Editing a helical minibinder against an Acidocella THAP4-like barrel

The target, a THAP4-like heme-binding beta-barrel domain-containing protein from unclassified Acidocella, or possibly one domain of it: MKTIRNKLIYAVALSLLALPADAQDSSLFGIWRGQAMMPGAGGLDVIISIEQIFRPDGHFSSVTQSNYANGPTAGRLIGKLQEQGTYQADPNQGVLSLHVMKHTGSDKTTQPTDEYDHYHFTSPDRFIMQSLDGGPLIAFVRAQQ

The starting binder, 63 residues long: LEEYRRRVKRLEEQVEAIELAIEIFKAMGSRKAKIFEPFARVNLGLTKAELERARRELEEAEA

Backbone model:
Amino acid sequence: MKTIRNKLIYAVALSLLALPADAQDSSLFGIWRGQAMMPGAGGLDVIISIEQIFRPDGHFSSVTQSNYANGPTAGRLIGKLQEQGTYQADPNQGVLSLHVMKHTGSDKTTQPTDEYDHYHFTSPDRFIMQSLDGGPLIAFVRAQQ
Amino acid sequence: LEEYRRRVKRLEEQVEAIELAIEIFKAMGSRKAKIFEPFARVNLGLTKAELERARRELEEAEA
Repeated sequence: MKTIRNKLIYAVALSLLALPADAQDSSLFGIWRGQAMMPGAGGLDVIISIEQIFRPDGHFSSVTQSNYANGPTAGRLIGKLQEQGTYQADPNQGVLSLHVMKHTGSDKTTQPTDEYDHYHFTSPDRFIMQSLDGGPLIAFVRAQQ
Repeated sequence: LEEYRRRVKRLEEQVEAIELAIEIFKAMGSRKAKIFEPFARVNLGLTKAELERARRELEEAEA
């Protein structure tokens, strides 16, 4: 029969070996800006623009905006969304998990939601991201504050 | 009078552009894109209300 001390030693050792998966691809830390144009019928396009911030403490924030890119509504704002929450990044699978806890925009704040994205660095200052649900590939460039 | 007609035509073109933008957001699978469809629908409603007002003003100017 193993003693309580031996079980405690194993638990402490396993805890020290287990890094929090939700902490940390440190390559993501900082401020990132990305934009994508989405083409439509008749040559009408919309733009999605994102600024997102990944903090070492596992929190993220973002501002997402959409505008009409061309045509008779060119430049007009469609909407703006601010989001905050936590994130986990798995660099081995290239999956970024966002737990969005706050939404601020023209609509009321809704319940927390989860988002899952593929991400892939092309350099230390550039990565490509796409939602697992589809949508555009967005190239992010590291911004400076 | 010609100003009234130009305004109506401009608003009609804007309504069509917003309807096409709504179809872009509807076709996308991502959560973020789906969030913008309601915003575009608010744009559409406001622009249609302007168009209805512009059409009424044109009818009054033509009488």

The site covers strands of the barrel and neighbouring loops. Binder helix 1 lies along target M38 to V46 and reaches Y68, P72 and T73. Helix 2 crosses target T64 to S66 and I78 to L81, with the acidic E83 and E115 at one end and R76 at the other. All structures and outcomes here are computed predictions for this interface, not measurements. Each trial edits the baseline, the best design so far.

Trial 1 is I24F+N43D. Binder I24 rests on target P39, G40 and V46, and binder N43 hydrogen-bonds to target Y68. The predicted change in binding is a large decrease. The new ring adds target M38, and the aspartate keeps the hydrogen bond while forming a salt bridge to target R76. Binder I18 loses target Y68, but the contacts otherwise look favorable and don't explain the drop.

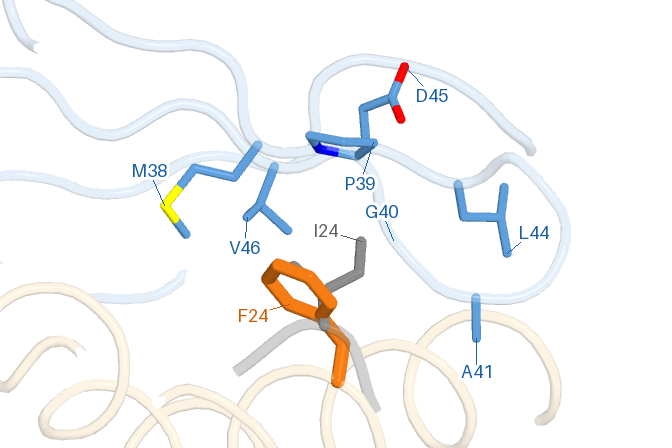
Binder I24F beside target M38 to A41 and L44 to V46, with the old side chain gray, the new one orange and target residues blue. Dashes in these pictures mark polar contacts in a single prediction; some don't hold up in repeat predictions, and the text doesn't count them.

Trial 2 is R10Q+P38E, at binder positions with no lasting hold on the target. The model expects improved binding, and both edits join the baseline. Neither makes a favorable contact, and E38 even sits near the like-charged target D107. Elsewhere, binder M28 gains target I48, F36 gains L81 and F39 gains G105. Removing a proline may let helix 2 seat better, though the edits aren't tested separately.

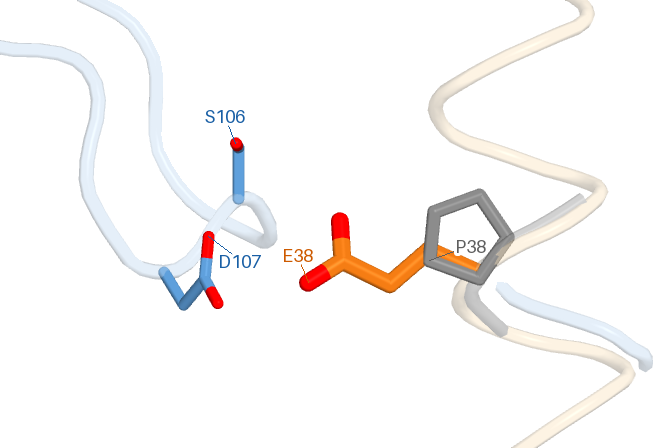
Binder P38E near target S106 and D107.

Trial 3 is F25L, replacing a helix 1 ring that lies against target V46 and I78. The edit severely impairs predicted binding. Leucine only grazes V46, and binder M28 loses target I48. The smaller, branched side chain probably cannot fill this hydrophobic patch.

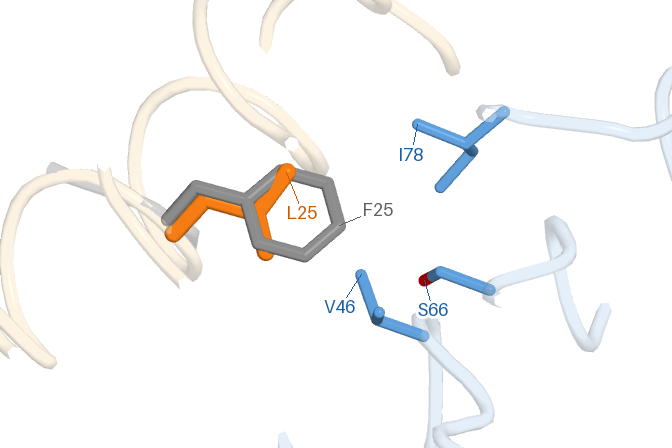
Binder F25L with target V46, S66 and I78.

Trial 4 is F25Y, which adds a hydroxyl to that same ring over target V46 and I78. I'd call it a heavy loser for predicted binding. The model cannot place the binder reliably, so there are no new contacts to read. The hydroxyl may lack room or a polar partner. Together with the leucine result, this suggests a close fit to phenylalanine.

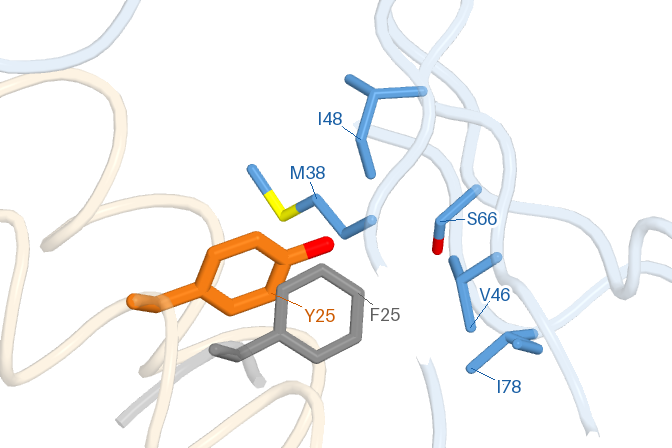
Binder F25Y among target M38, V46, I48, S66 and I78.

Trial 5 is A21W+E38K. Binder A21 touches target Y68, and binder E38 is near target D107. Predicted binding worsens sharply. The lysine finds no partner. The tryptophan spreads across target M38 to G40, L44 to V46 and Y68, while binder I24 and F25 both lose target V46. I suspect the indole displaces its neighbours, though the charge reversal could contribute.

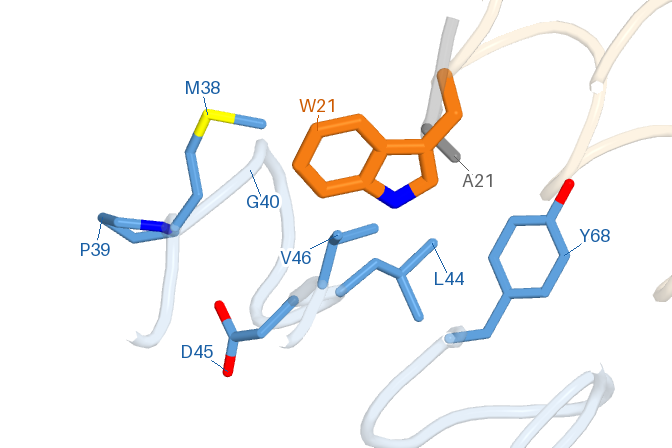
Binder A21W with target M38 to G40, L44 to V46 and Y68.

Trial 6 is F36M+F39M, both in helix 2. Binder F36 covers target T64 to S66, G79 and L81, and binder F39 covers I78 to K80 and G105. The computed result is a large decrease in binding, with no dependable placement. Glycines leave backbone exposed, making a surface that flat rings probably cover better than flexible methionines.

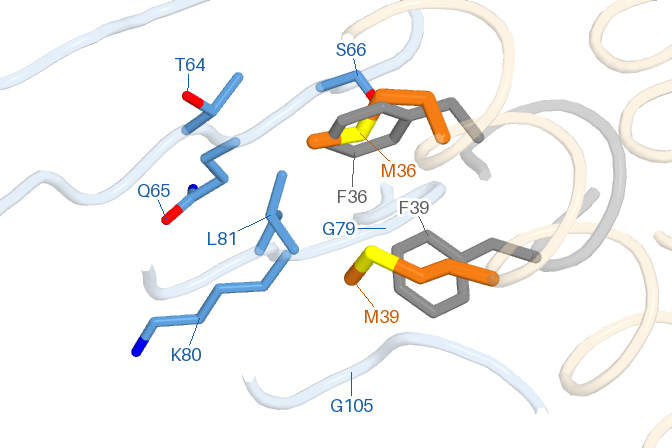
Binder F36M and F39M over target T64 to S66, G79 to L81 and G105.

Trial 7 is F36L alone, at the ring spanning target T64 to S66, G79 and L81. The model expects greatly diminished binding and settles on no clear arrangement. Hydrophobicity alone is evidently not enough here, and the ring's breadth and flatness likely matter.

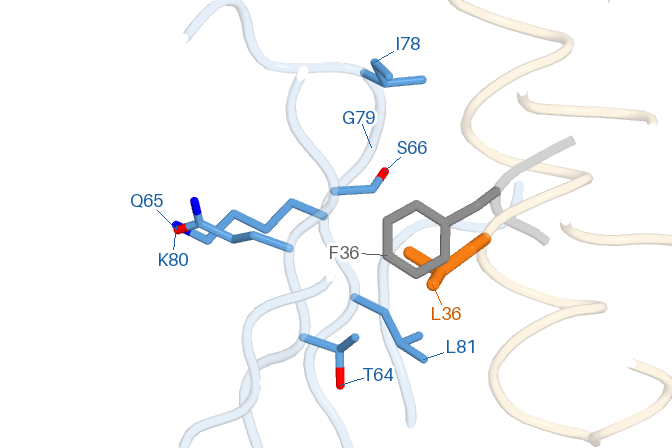
Binder F36L against target T64 to S66 and I78 to L81.

Trial 8 is F39N+N43I. Binder F39 lies over target I78 to K80 and G105, while N43 in this baseline only brushes target Y68 and R76 to I78. The pair impairs predicted binding. N39 hydrogen-bonds to target S106, I43 finds no lasting partner, and helix 1 loses contacts with target P72 and T73. One hydrogen bond may be poor compensation for a buried ring, though the isoleucine could share the blame.

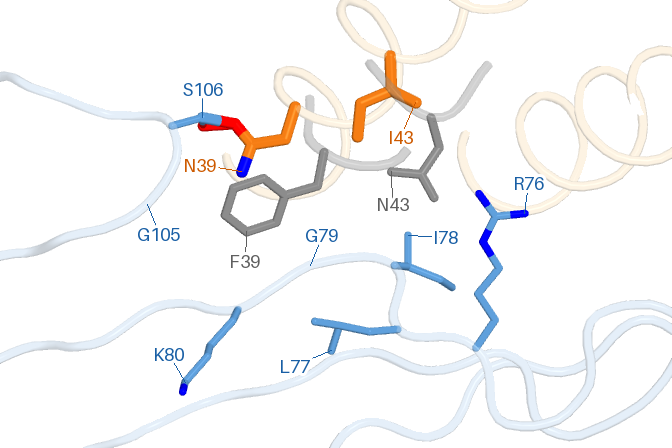
Binder F39N and N43I near target R76 to K80, G105 and S106.

Trial 9 is Q14E+S30T. Binder Q14 touches target P72 and T73, and S30, in the loop between the helices, grazes target D133. I'd call the pair a predicted winner, and both edits are carried forward. E14 keeps T73 and forms a salt bridge to target R76, while T30 nestles against target D133 and G134. Binder K32 also trades its salt bridge to target E83 for contact with T64. Either the new charge pair or the snugger loop could account for the gain.

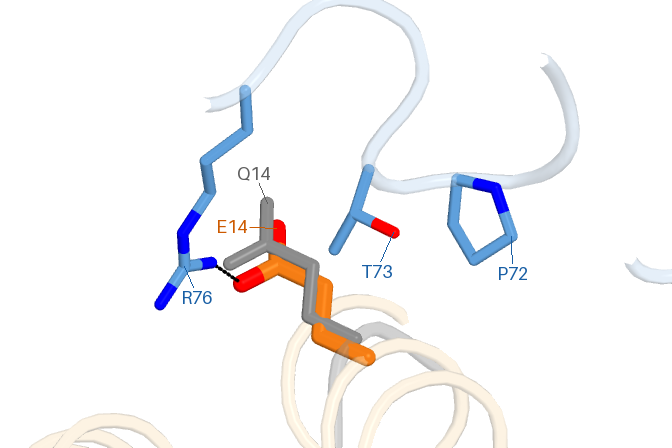
Binder Q14E with target P72, T73 and R76.

Trial 10 is E23D, at a helix 1 position with no persistent target contact. Predicted binding holds about level, and the baseline keeps E23. The aspartate makes no contact either, so shortening the side chain while keeping its charge seems to matter little.

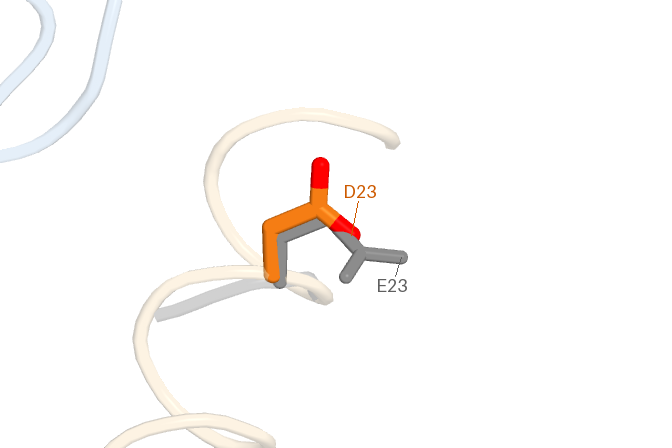
Binder E23D, with no target residue close enough to draw.

Trial 11 is R31N. The binder's arginine forms salt bridges with target E83 and E115 and leans on T113. The predicted change is a decrease in binding. Asparagine only skims target D133, presumably lacking both the reach and the charge for the acidic patch. Binder K32 regains target E83, which apparently doesn't make up the loss.

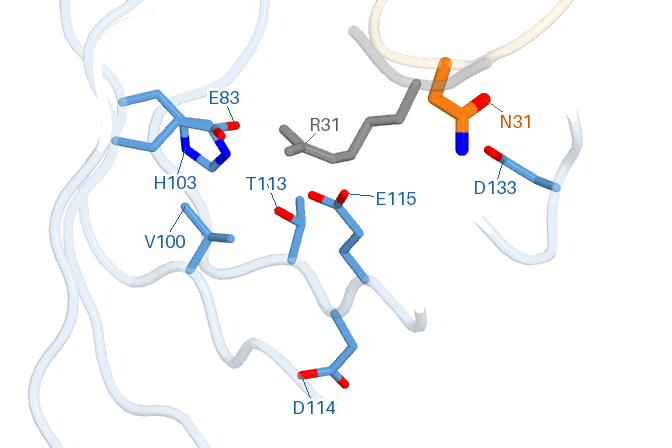
Binder R31N near target E83, T113, E115 and D133.

Trial 12 is R31Y+F36L, replacing the binder's arginine at target E83 and E115 and its ring over T64 to S66, G79 and L81. The model expects much weaker binding and gives no trustworthy pose. F36L alone did the same to an earlier baseline, so this says little about tyrosine at 31.

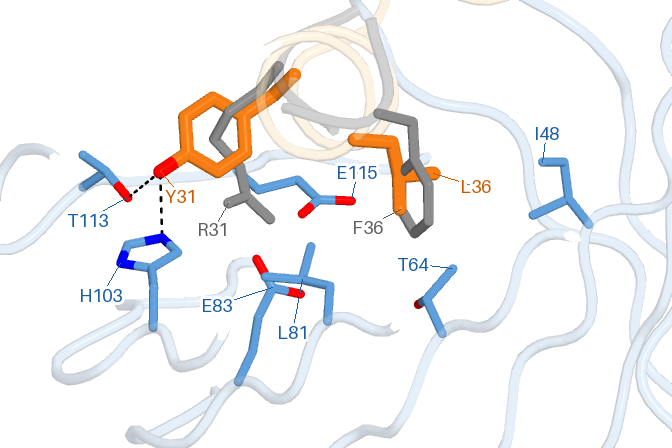
Binder R31Y and F36L with target T64, L81, E83, T113 and E115.

Trial 13 is K32Y+F36T. Binder K32 now hydrogen-bonds to target T64, beside the strand surface that binder F36 covers. These edits badly impair predicted binding, and the binder's position becomes uncertain. Threonine is probably too small to replace the ring, and the effect of K32Y can't be separated out.

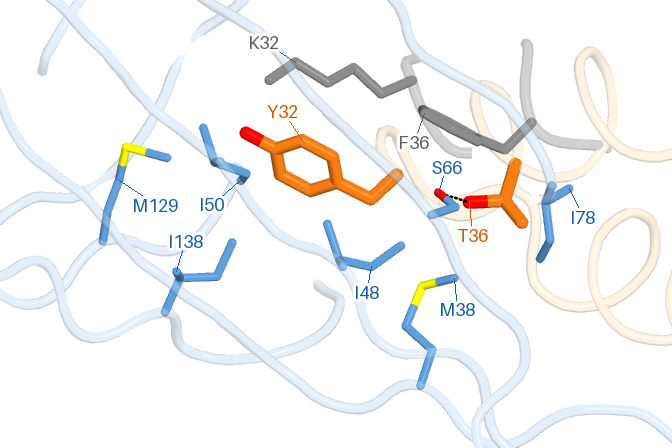
Binder K32Y and F36T with target M38, I48, I50, S66 and I78.

Trial 14 is E14Q+A17L. Binder E14 touches target T73 and pairs with R76, and binder A17 sits against target P72. I'd call this a big loser in the prediction. Q14 keeps only a faint contact with R76, and L17 reaches target L44, Y68 and T73. Binder E13 loses target P72, and binder F39 loses I78 and K80. The leucine may wedge the binder out of position, compounding the lost salt bridge.

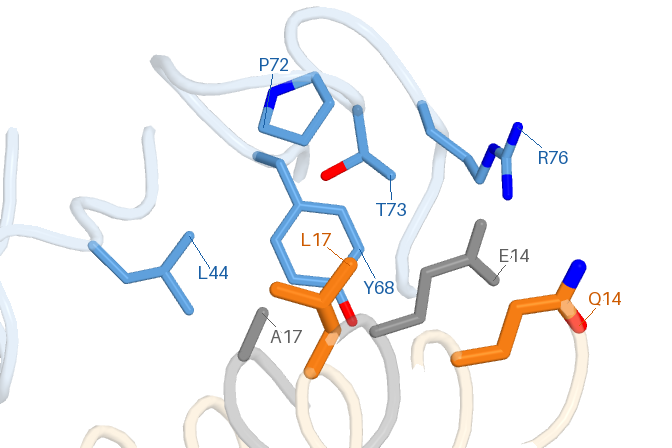
Binder E14Q and A17L with target L44, Y68, P72, T73 and R76.

Trial 15 is F39V+N43H. Binder F39 covers target I78 to K80 and G105, and N43 now hydrogen-bonds to the backbone of target I78. Modelled binding worsens greatly, with no reliable docking. Valine is short and a poor helix former, and histidine may fit badly beside target R76, so either could be responsible.

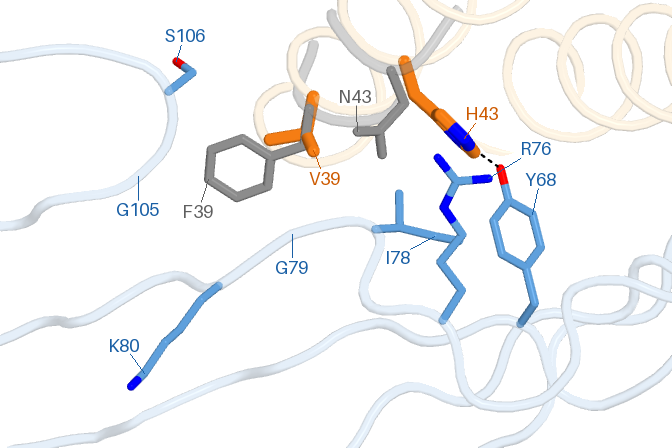
Binder F39V and N43H near target Y68, R76, I78 to K80 and G105.

Trial 16 is N43E, changing only the binder asparagine bonded to the backbone of target I78. Predicted binding increases, and the edit enters the baseline. The glutamate lies against target Y68, hydrogen-bonds to it and forms a salt bridge with R76. Its charge and reach likely suit that pair. Aspartate made the same polar contacts in trial 1, so that loss may have come from I24F or from aspartate's shorter side chain.

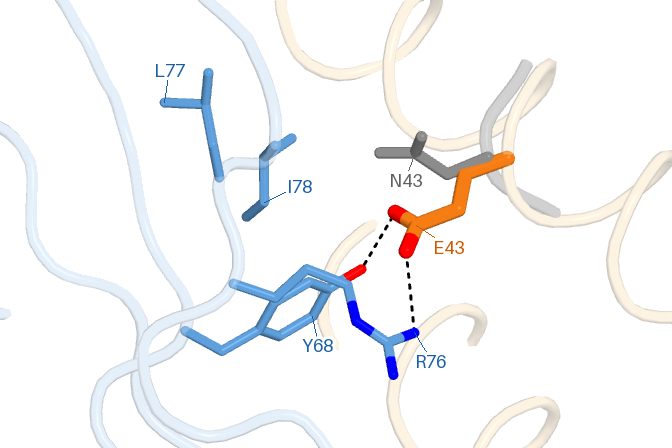
Binder N43E with target Y68 and R76 to I78.

Trial 17 is F36Y, adding a hydroxyl to the binder ring on target T64 to S66, G79 and L81. The model expects far weaker binding and cannot settle the complex. Aromatic character is not sufficient, then, and the ring's tip may have no room for a polar group.

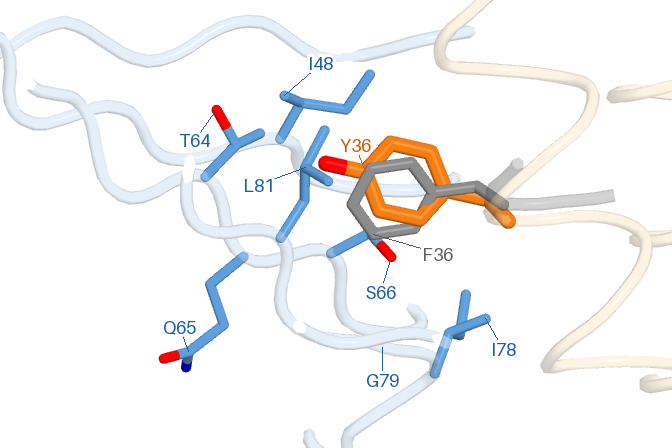
Binder F36Y with target I48, T64 to S66, I78, G79 and L81.

Trial 18 is A17W+F36K. Binder A17 touches target P72, and F36 covers the strand surface around target G79. The pair severely impairs predicted binding, leaving no credible pose. Burying a lysine is probably costly, and the tryptophan may crowd the target loop, but neither effect is isolated.

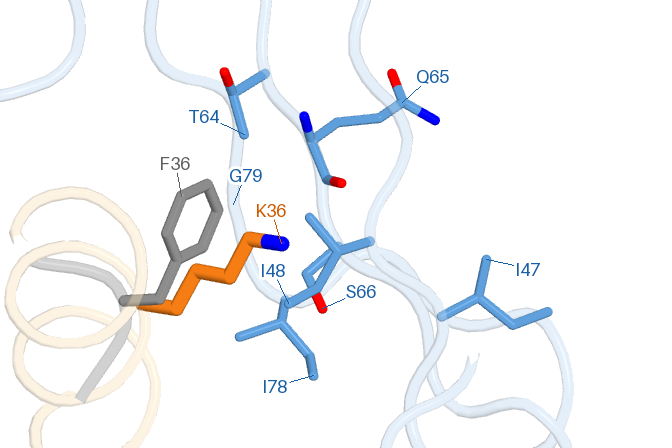
Binder F36K, laid onto the earlier design's pose, near target I48, T64 to S66, I78 and G79.

Trial 19 is F39P, at the binder ring over target I78 to K80 and G105. I'd call it a major loser for predicted binding. Proline hardly reaches target S106, while binder R31 loses target T113 and K32 loses T64. The edit removes the ring and probably distorts helix 2 as well.

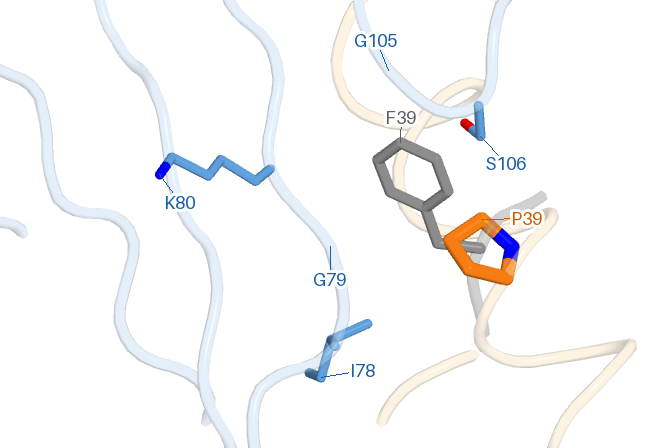
Binder F39P with target I78 to K80, G105 and S106.

The best design is the baseline from trial 16, carrying R10Q+Q14E+S30T+P38E+N43E. It has a confidently modelled interface and is predicted to bind far better than the start.

Its sequence: LEEYRRRVKQLEEEVEAIELAIEIFKAMGTRKAKIFEEFARVELGLTKAELERARRELEEAEA

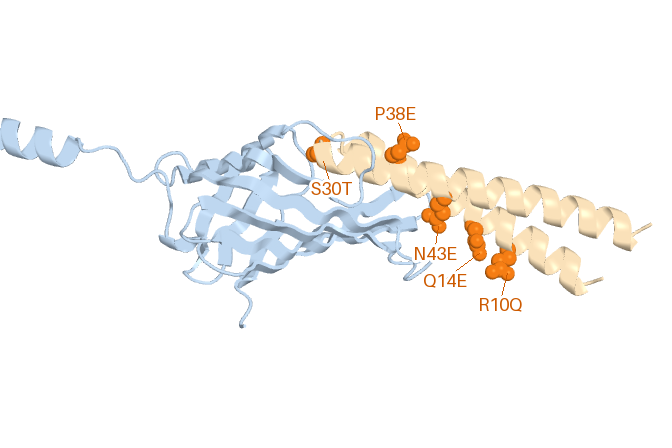
The whole final complex, with the target pale blue, the binder pale orange and side chains that differ from the start as orange spheres.

For this target, the predictions favor a hydrophobic centre with complementary charges around it. The centre wants phenylalanine at binder 25, against target V46 and I78, and at binder 36, over T64 to S66, G79 and L81. Neither leucine nor tyrosine substitutes at either position. Phenylalanine also looks best at binder 39, over target I78 to K80 and G105, although only proline was tried there alone. Binder L20, I24, M28 and I35 supply the surrounding nonpolar contacts.

At the edges, the predictions favor arginine at binder 31 for target E83 and E115, and glutamate at binder 43 for target Y68 and R76. On evidence from paired edits, they also favor glutamate at binder 14, facing R76, threonine at 30 and small side chains at 17 and 21. They argue against proline in this stretch of helix 2, against trading the central rings for smaller or polar groups, and against adding bulk to helix 1 simply because it touches more of the target.